Researcher: The target is the UPF0200 protein TK1334 from Thermococci, possibly just one domain of it: MIVIVTGMPGSGKSKIVKEFEKRGFPSVSLGDIVREETLKRGLELTKENVAKVSIRLRQELGQNAVAKLAVEKVRALLKGSQVVVIDGVRSLDEVGTFRGAFPEENIIIVAVHTPPRQRFERLKARGRHDDPQTWEDFEERDWKELRFGIGGVIAMADYMLVNNGSREEYEAEVKKLVDEIISKL

The site spans several helices and loops, with a little strand, and mixes charged and hydrophobic side chains. The starting binder is a nanobody: QWQLVESGGGLVQAGGSLRLSCTASGFTLETAELGWYRQTAGNEREWVAFIWNPPLKFYADSVKGRFTISRDNAKNTVYLQMNSLKPEDTAVYYCAAKRFYIVGGQRGNELYWGQGTPVTVSS

Backbone model:
Amino acid sequence: MIVIVTGMPGSGKSKIVKEFEKRGFPSVSLGDIVREETLKRGLELTKENVAKVSIRLRQELGQNAVAKLAVEKVRALLKGSQVVVIDGVRSLDEVGTFRGAFPEENIIIVAVHTPPRQRFERLKARGRHDDPQTWEDFEERDWKELRFGIGGVIAMADYMLVNNGSREEYEAEVKKLVDEIISKL
Amino acid sequence: QWQLVESGGGLVQAGGSLRLSCTASGFTLETAELGWYRQTAGNEREWVAFIWNPPLKFYADSVKGRFTISRDNAKNTVYLQMNSLKPEDTAVYYCAAKRFYIVGGQRGNELYWGQGTPVTVSS
Repeated sequence: MIVIVTGMPGSGKSKIVKEFEKRGFPSVSLGDIVREETLKRGLELTKENVAKVSIRLRQELGQNAVAKLAVEKVRALLKGSQVVVIDGVRSLDEVGTFRGAFPEENIIIVAVHTPPRQRFERLKARGRHDDPQTWEDFEERDWKELRFGIGGVIAMADYMLVNNGSREEYEAEVKKLVDEIISKL
Repeated sequence: QWQLVESGGGLVQAGGSLRLSCTASGFTLETAELGWYRQTAGNEREWVAFIWNPPLKFYADSVKGRFTISRDNAKNTVYLQMNSLKPEDTAVYYCAAKRFYIVGGQRGNELYWGQGTPVTVSS
């Protein structure tokens, strides 16, 4: 089984990934694949270097280069686990790559929705180096994700959680959803 | 009884074209996810093309711009149009259909494979 977890930045999708990990299931982040390749090439993890490596990978391995590298990692993990979680999928082309590569696997898309203003407040309060500090920066990041195609991935989800209430309510819904998905094994 | 039957394979010279067909009997392809895969001796099957529901089409990089997947629901058939064929396209080609269903409120799927049709591209 492969579980694709998707959502706009600040939606709380990481809670779903972490819940699967607590259950002993490994995860693969597409963003981490590009970061790992950046380090392998002897480059610092800067926004510029990661973007350059992402472009170079597409020149070397084609337009779905990151997804192709992820396929090999997922294949290896499936030898030792009944479930592998994929994070950082931003297009239907990437989903299609996984569906084509793993015809024998049940592939489930889980999306999380949180309204933009709540996502902005969460990211601003989180205060990571790359988190937006202004509404304009937040909006530019959201449009970048939409231009990549994340809206299509969200729209094609098998399961949808809405994270617009209390943390406790959302965490309970995450546990319930993960239990339901695992029951299909 | 249900089955997938491929046809249209054969020998062709490099730069040539073939059209593969895969017809289902005993079940409908209308809502199925459909794909073409190929296998060379001693290797695992690799995906070639895939139709997702709705009508989204995906291709392996090695075949983009040369191959076209399509479906005809009235004929319960999926096609692979292969143009500008290369010697590295030589393989046994398989069609696959993944049918989705709901039983007792639970989602499931079943995967069906064809018998394969050999394609040889000579240089």

Modeller: The structures here are computed rather than measured, so every effect on binding is a prediction. Numbering runs sequentially along each chain, without an antibody scheme. Each candidate is made from the best design so far, the parent.

Researcher: Would Trp52 to Glu, in the binder's CDR2, be a step backward?

Modeller: Yes, predicted binding worsens greatly. In the parent, the tryptophan lies against the target's Leu92, Val95, Arg99, Ile109 and Met156. With glutamate, the binder has no reliable placement. A charged side chain is probably a poor substitute for a broad ring on this largely hydrophobic patch. Trp52 stays.

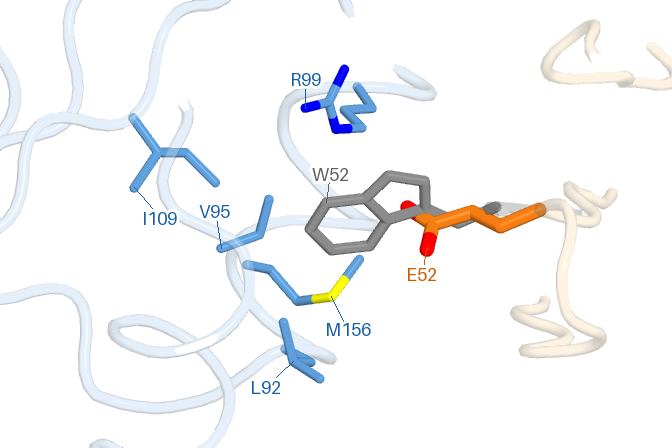
Trp52 to Glu is overlaid on the parent's pose, with the old side chain gray, the new one orange, and target Leu92, Val95, Arg99, Ile109 and Met156 blue. In every panel, a dashed line is a polar contact in that particular model; only those that persist from model to model count as bonds in the text.

Researcher: Does Arg107 to Tyr, in CDR3, enhance affinity over the parent?

Modeller: No, predicted affinity is comparable, and the parent stays. Arginine forms a salt bridge with target Asp158, whereas tyrosine only grazes that residue and Lys184. Elsewhere, the binder's Trp52 and Phe58 lose some packing while Phe50 gains some. The salt bridge appears dispensable.

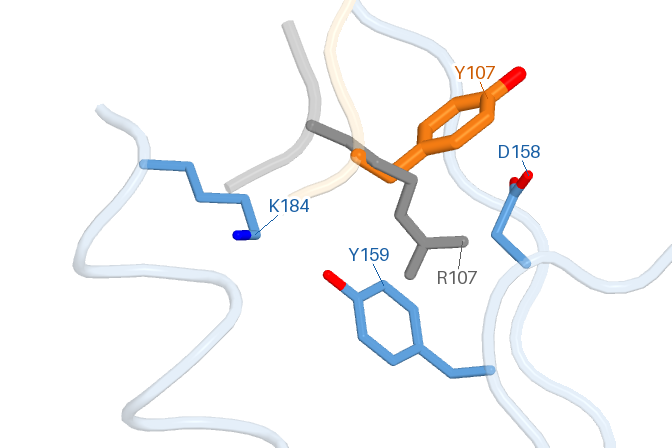
Arg107 to Tyr is shown with target Asp158, Tyr159 and Lys184.

Researcher: Is Phe50 to Lys together with Pro54 to Tyr, both in CDR2, favourable for binding?

Modeller: No, the pair is predicted to be strongly unfavourable and is dropped. Phe50 originally rests on target Arg99, and Pro54 on target Met156, but the candidate has no dependable bound arrangement. Lysine may be repelled by the arginine, or tyrosine may disturb the loop. Their effects cannot be separated.

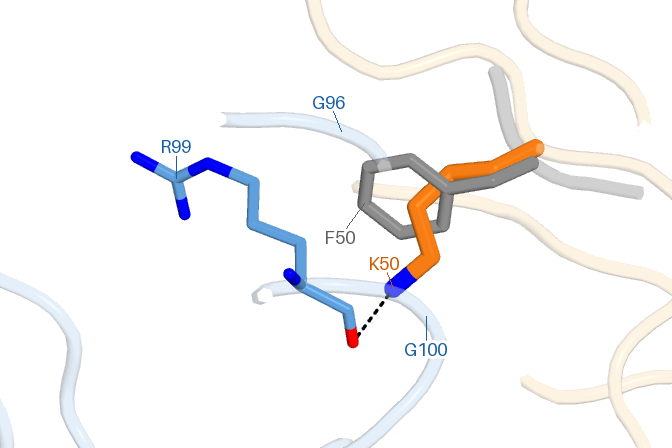
Phe50 to Lys is shown with target Gly96, Arg99 and Gly100.

Researcher: Would Lys98 to Arg, in CDR3, set the binder back?

Modeller: No, the prediction is more like standing still. Both side chains donate hydrogen bonds to the backbone of target Pro103 and Glu105, so they seem to do the same job. The binder's Arg107 also loses its salt bridge to target Asp158. Lys98 stays.

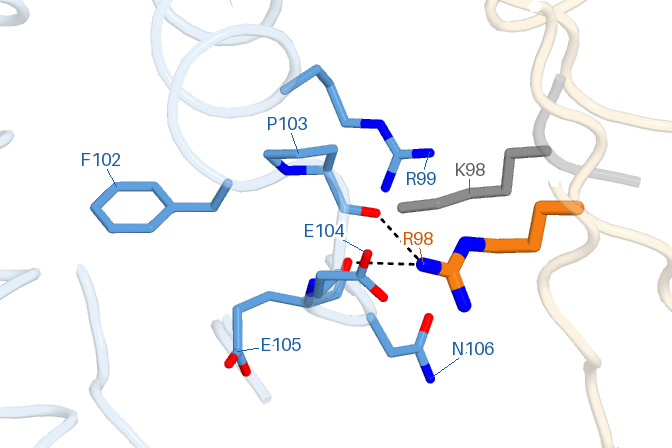
Lys98 to Arg is shown with target Arg99 and Phe102 through Asn106.

Researcher: Does the candidate with Glu33 to Asp in CDR1 and Ile102 to Glu in CDR3 show enhanced affinity?

Modeller: Yes, predicted affinity is enhanced, and this becomes the parent. The shorter aspartate keeps the salt bridge to target Arg99 but no longer packs against it. Binder position 102 has no steady contact before or after, and Arg107 loses its bridge to target Asp158. These contacts do not explain the gain, and neither edit can take sole credit.

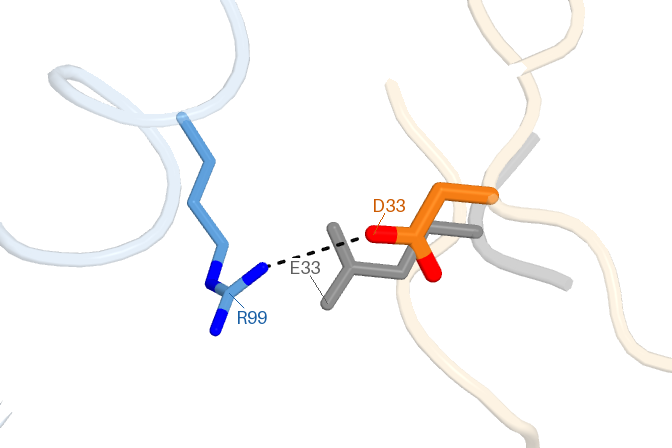
Glu33 to Asp is shown with target Arg99.

Researcher: Could you say whether Trp52 to Leu is a favourable edit?

Modeller: It is highly unfavourable in the prediction, so the parent stays. No trustworthy pose remains to compare with tryptophan's packing around target Val95, Arg99 and Met156. Leucine is hydrophobic too, which suggests that the patch also needs the size or flat shape of the ring.

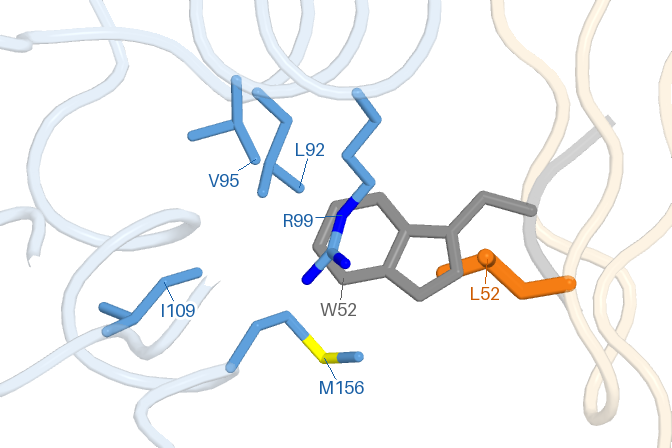
Trp52 to Leu is shown with target Leu92, Val95, Arg99, Ile109 and Met156.

Researcher: Would Trp52 to Asp be a step backward?

Modeller: Yes, modelled binding worsens. Aspartate lies against target Arg99 and forms a salt bridge with it, but gives up Leu92, Val95, Ile109 and Met156. The binder's Trp47 and Asp61 gain contacts with target Gly96 and Gly62, respectively. These additions apparently cannot repay the lost hydrophobic packing, and tryptophan is retained.

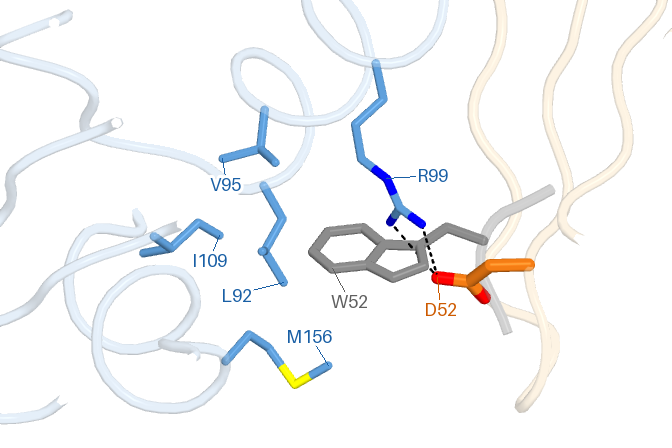
Trp52 to Asp is shown with target Leu92, Val95, Arg99, Ile109 and Met156.

Researcher: Do Gln106 to Lys and Asn109 to Leu, together in CDR3, raise affinity above the parent's?

Modeller: Yes, computed affinity rises, and both carry forward. Neither old residue has a steady target contact. Now lysine hydrogen-bonds to the backbone of target Leu185, and leucine rests against target Glu104 and Glu105, plausibly on their nonpolar portions. The binder's Leu56, Lys98 and Arg107 also gain packing. Either edit, or both, could be responsible.

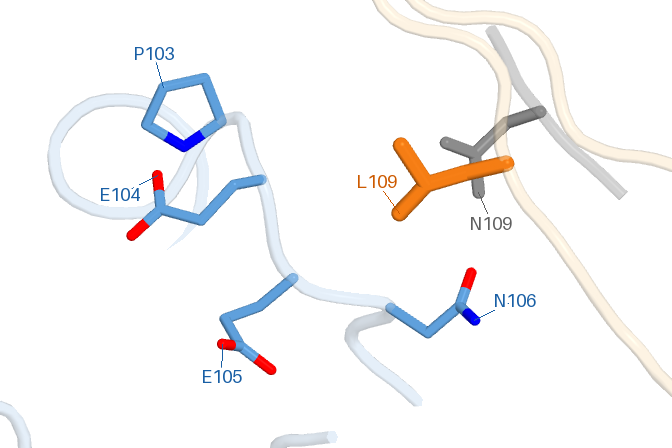
Asn109 to Leu is shown with target Pro103, Glu104, Glu105 and Asn106.

Researcher: Is Gly105 to Asn, in CDR3, favourable?

Modeller: It is predicted to be neutral and is not kept. Glycine only brushes target Lys184, while asparagine makes a backbone hydrogen bond to it. An extra hydrogen bond may bring little when it merely replaces one with water.

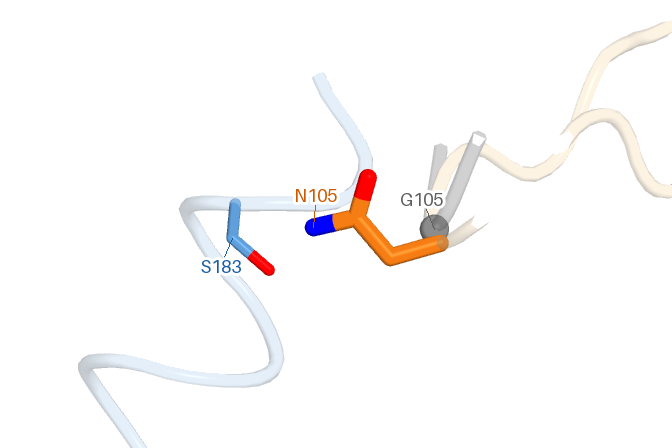
Gly105 to Asn is shown with target Ser183.

Researcher: Would Phe58 to Tyr in CDR2, with Leu109 to Ile in CDR3, be a setback?

Modeller: Yes, predicted binding weakens, and both are dropped. Either ring contacts target Leu92, Asp93 and Gly96. Isoleucine shifts the packing from target Glu104 and Glu105 to Glu105 and Asn106. The added hydroxyl or the different branching could be costly, but the contacts do not settle which.

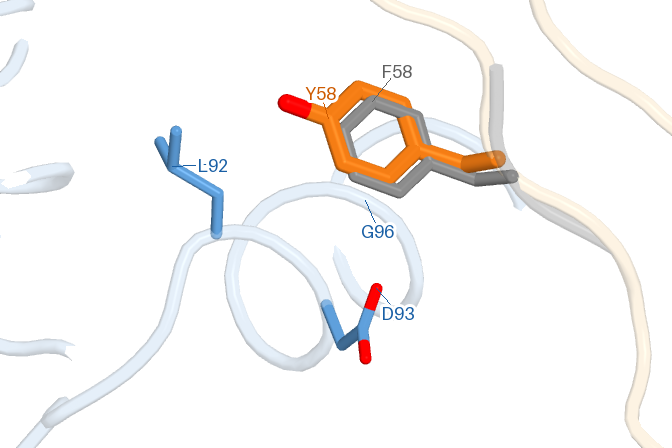
Phe58 to Tyr is shown with target Leu92, Asp93 and Gly96.

Researcher: Does the Arg107 to Gln candidate have greater affinity than the parent?

Modeller: No, its expected affinity is similar. Glutamine preserves arginine's packing against target Lys184, adds a hydrogen bond between their backbones, and makes another to target Asn106. These polar contacts seem to offer no net advantage, and the parent stays.

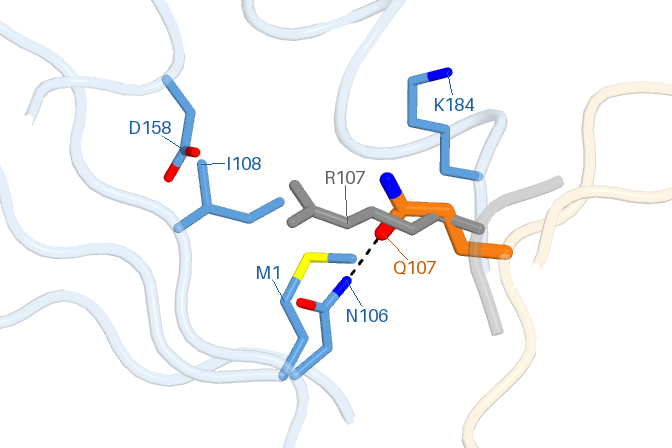
Arg107 to Gln is shown with target Met1, Asn106, Ile108, Asp158 and Lys184.

Researcher: Is Asp33 to Ser, combined with Leu109 to Phe, favourable for the binder?

Modeller: The prediction is neither favourable nor harmful, so neither is kept. Serine loses the salt bridge to target Arg99, while phenylalanine reaches target Asn106 as well as Glu104 and Glu105. The binder's Phe50 gains packing, and its Lys98 and Arg107 lose some. Gains and losses may cancel, or both edits may matter little.

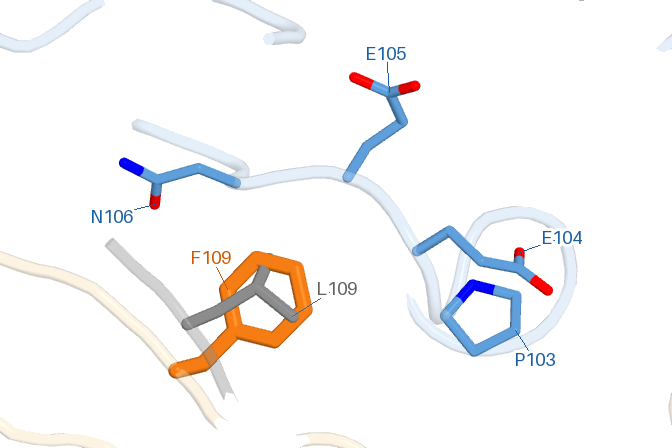
Leu109 to Phe is shown with target Pro103, Glu104, Glu105 and Asn106.

Researcher: Would Gly105 to Asp plus Lys106 to Glu, in CDR3, be a step backward?

Modeller: Yes, modelled binding is far worse, and the parent stays. Neither acid holds a steady contact, and lysine's hydrogen bond to target Leu185 disappears. The binder's Arg107 sits near the like charge of target Lys184, although its Asp61 gains contacts with target Gly62 and Gln63. Adjacent acids may unsettle this loop's hold on the end of the target chain.

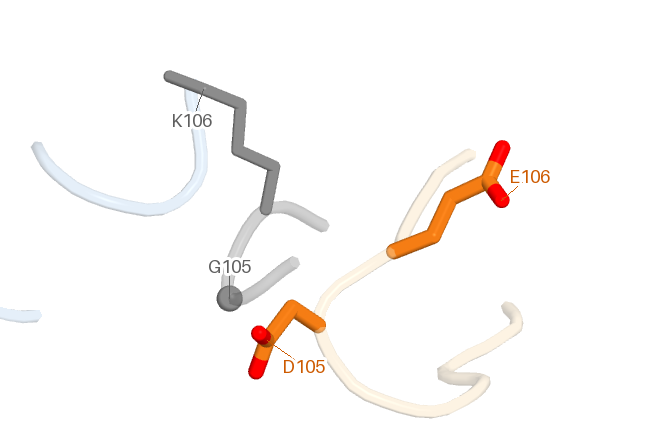
Gly105 to Asp and Lys106 to Glu are shown with the parent overlaid on the candidate's pose.

Researcher: Does Arg107 to Leu enhance the binder's affinity?

Modeller: Yes, predicted affinity improves, making this the parent. Leucine keeps the packing against target Lys184, adds a hydrogen bond between their backbones, and reaches target Ile108. The binder's Lys106 also settles against Lys184. Glutamine makes the same backbone bond without a gain, so hydrophobic contact with Ile108 is the likelier explanation.

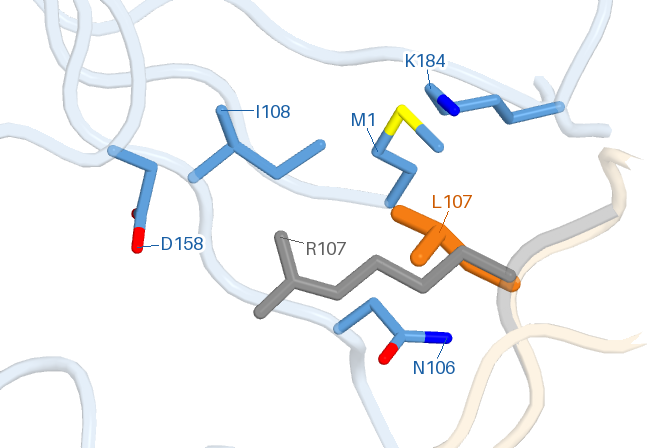
Arg107 to Leu is shown with target Met1, Asn106, Ile108, Asp158 and Lys184.

Researcher: Could you say whether Pro55 to Gly, in CDR2, is favourable?

Modeller: It is predicted to be favourable and carries forward. Neither residue steadily touches the target, though the binder's Phe50 gains packing against target Gly100. Glycine allows backbone angles that proline forbids and may let the loop settle better, but no direct contact explains the result.

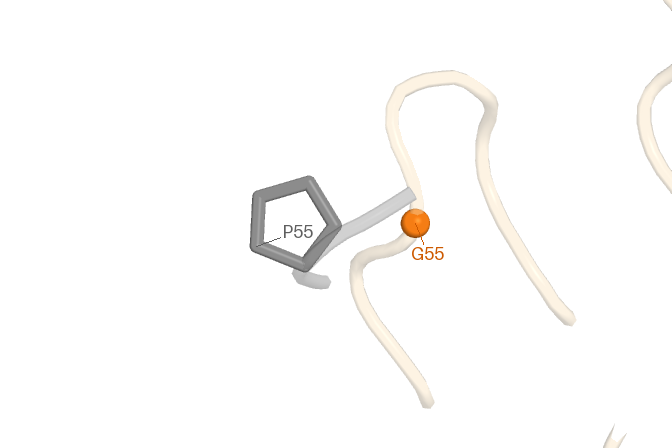
Pro55 to Gly is shown in close-up.

Researcher: Would Gly108 to Arg, in CDR3, lose ground?

Modeller: No, computed binding stays about level, and glycine remains. Both residues only skim target Asn106. The binder's Leu109 gains packing there, while its Lys98 loses a hydrogen bond to the backbone of target Phe102. The new charge appears to find no partner.

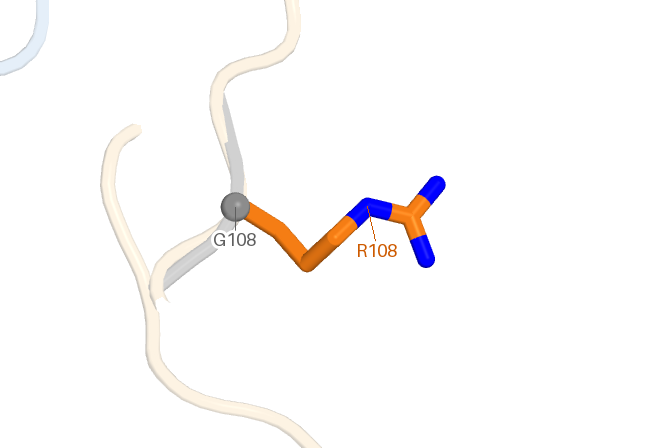
Gly108 to Arg is shown in close-up.

Researcher: Does Phe100 to Thr, in CDR3, give higher affinity than the parent?

Modeller: Yes, predicted affinity is higher, and the edit is kept. Phenylalanine lies against target Arg99 and Asn106, whereas threonine hardly reaches Asn106. The binder's Lys98 also loses its bond to target Phe102. Lost contacts do not explain an improvement, although a smaller side chain might relieve crowding.

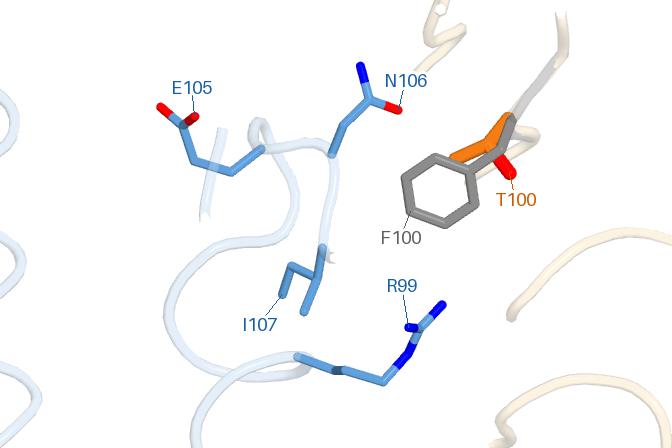
Phe100 to Thr is shown with target Arg99, Glu105, Asn106 and Ile107.

Researcher: Is Lys106 to Asp, in CDR3, a favourable edit?

Modeller: No, it is predicted to be unfavourable, so lysine stays. Lysine hydrogen-bonds to the backbone of target Ser183 and Leu185 and lies along Lys184. Aspartate makes only glancing contact with them, probably because it is shorter and its carboxylate cannot donate hydrogen bonds.

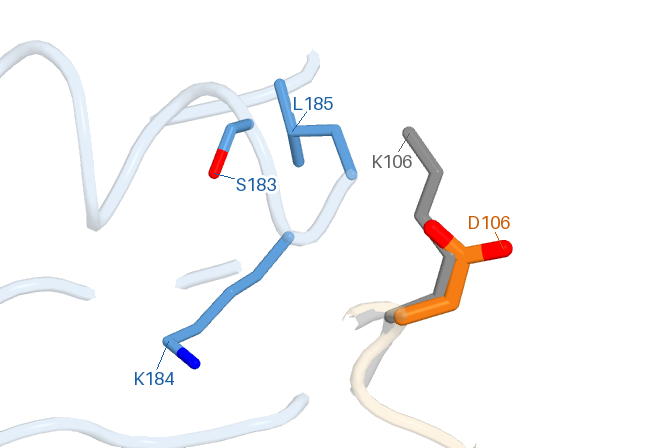
Lys106 to Asp is shown with target Ser183, Lys184 and Leu185.

Researcher: Which design is best overall?

Modeller: The one carrying Glu33 to Asp, Pro55 to Gly, Phe100 to Thr, Ile102 to Glu, Gln106 to Lys, Arg107 to Leu and Asn109 to Leu. It is predicted to bind far better than the start, with a confidently modelled interface. Its sequence is: QWQLVESGGGLVQAGGSLRLSCTASGFTLETADLGWYRQTAGNEREWVAFIWNPGLKFYADSVKGRFTISRDNAKNTVYLQMNSLKPEDTAVYYCAAKRTYEVGGKLGLELYWGQGTPVTVSS

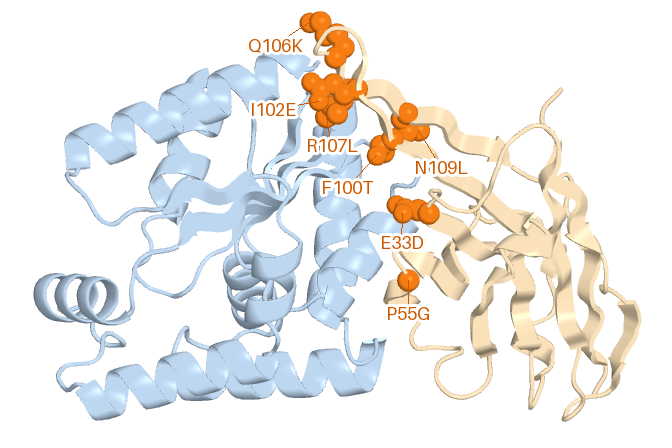
The final complex shows the target in pale blue, the binder in pale orange, and side chains that differ from the start as orange spheres.

Researcher: What does this target want from a binder?

Modeller: The predictions favour a broad aromatic side chain at binder position 52, where tryptophan covers target Val95, Arg99, Ile109 and Met156. The binder's Tyr37, Trp47, Phe50, Phe58 and Trp113 extend that aromatic surface along the target from Leu92 to Pro103.

In CDR3, they favour long, positively charged hydrogen-bond donors facing target backbone: lysine or arginine at 98, and lysine at 106. Leucine suits binder position 107, against target Ile108, and also packs at 109, though that edit is never isolated. Small residues are preferred at binder positions 55 and 100, for uncertain reasons. The binder's Asp33, Asp61 and Glu102 finish in salt bridges with target Arg99, Lys68 and Lys184, respectively, but their individual value is unresolved.

The predictions argue against smaller or acidic replacements for Trp52 and against acids at binder position 106. They also disfavour Lys50 paired with Tyr54, and Tyr58 paired with Ile109, in the binder. An added hydrogen bond or salt bridge does not by itself promise better predicted binding, especially when it costs hydrophobic packing.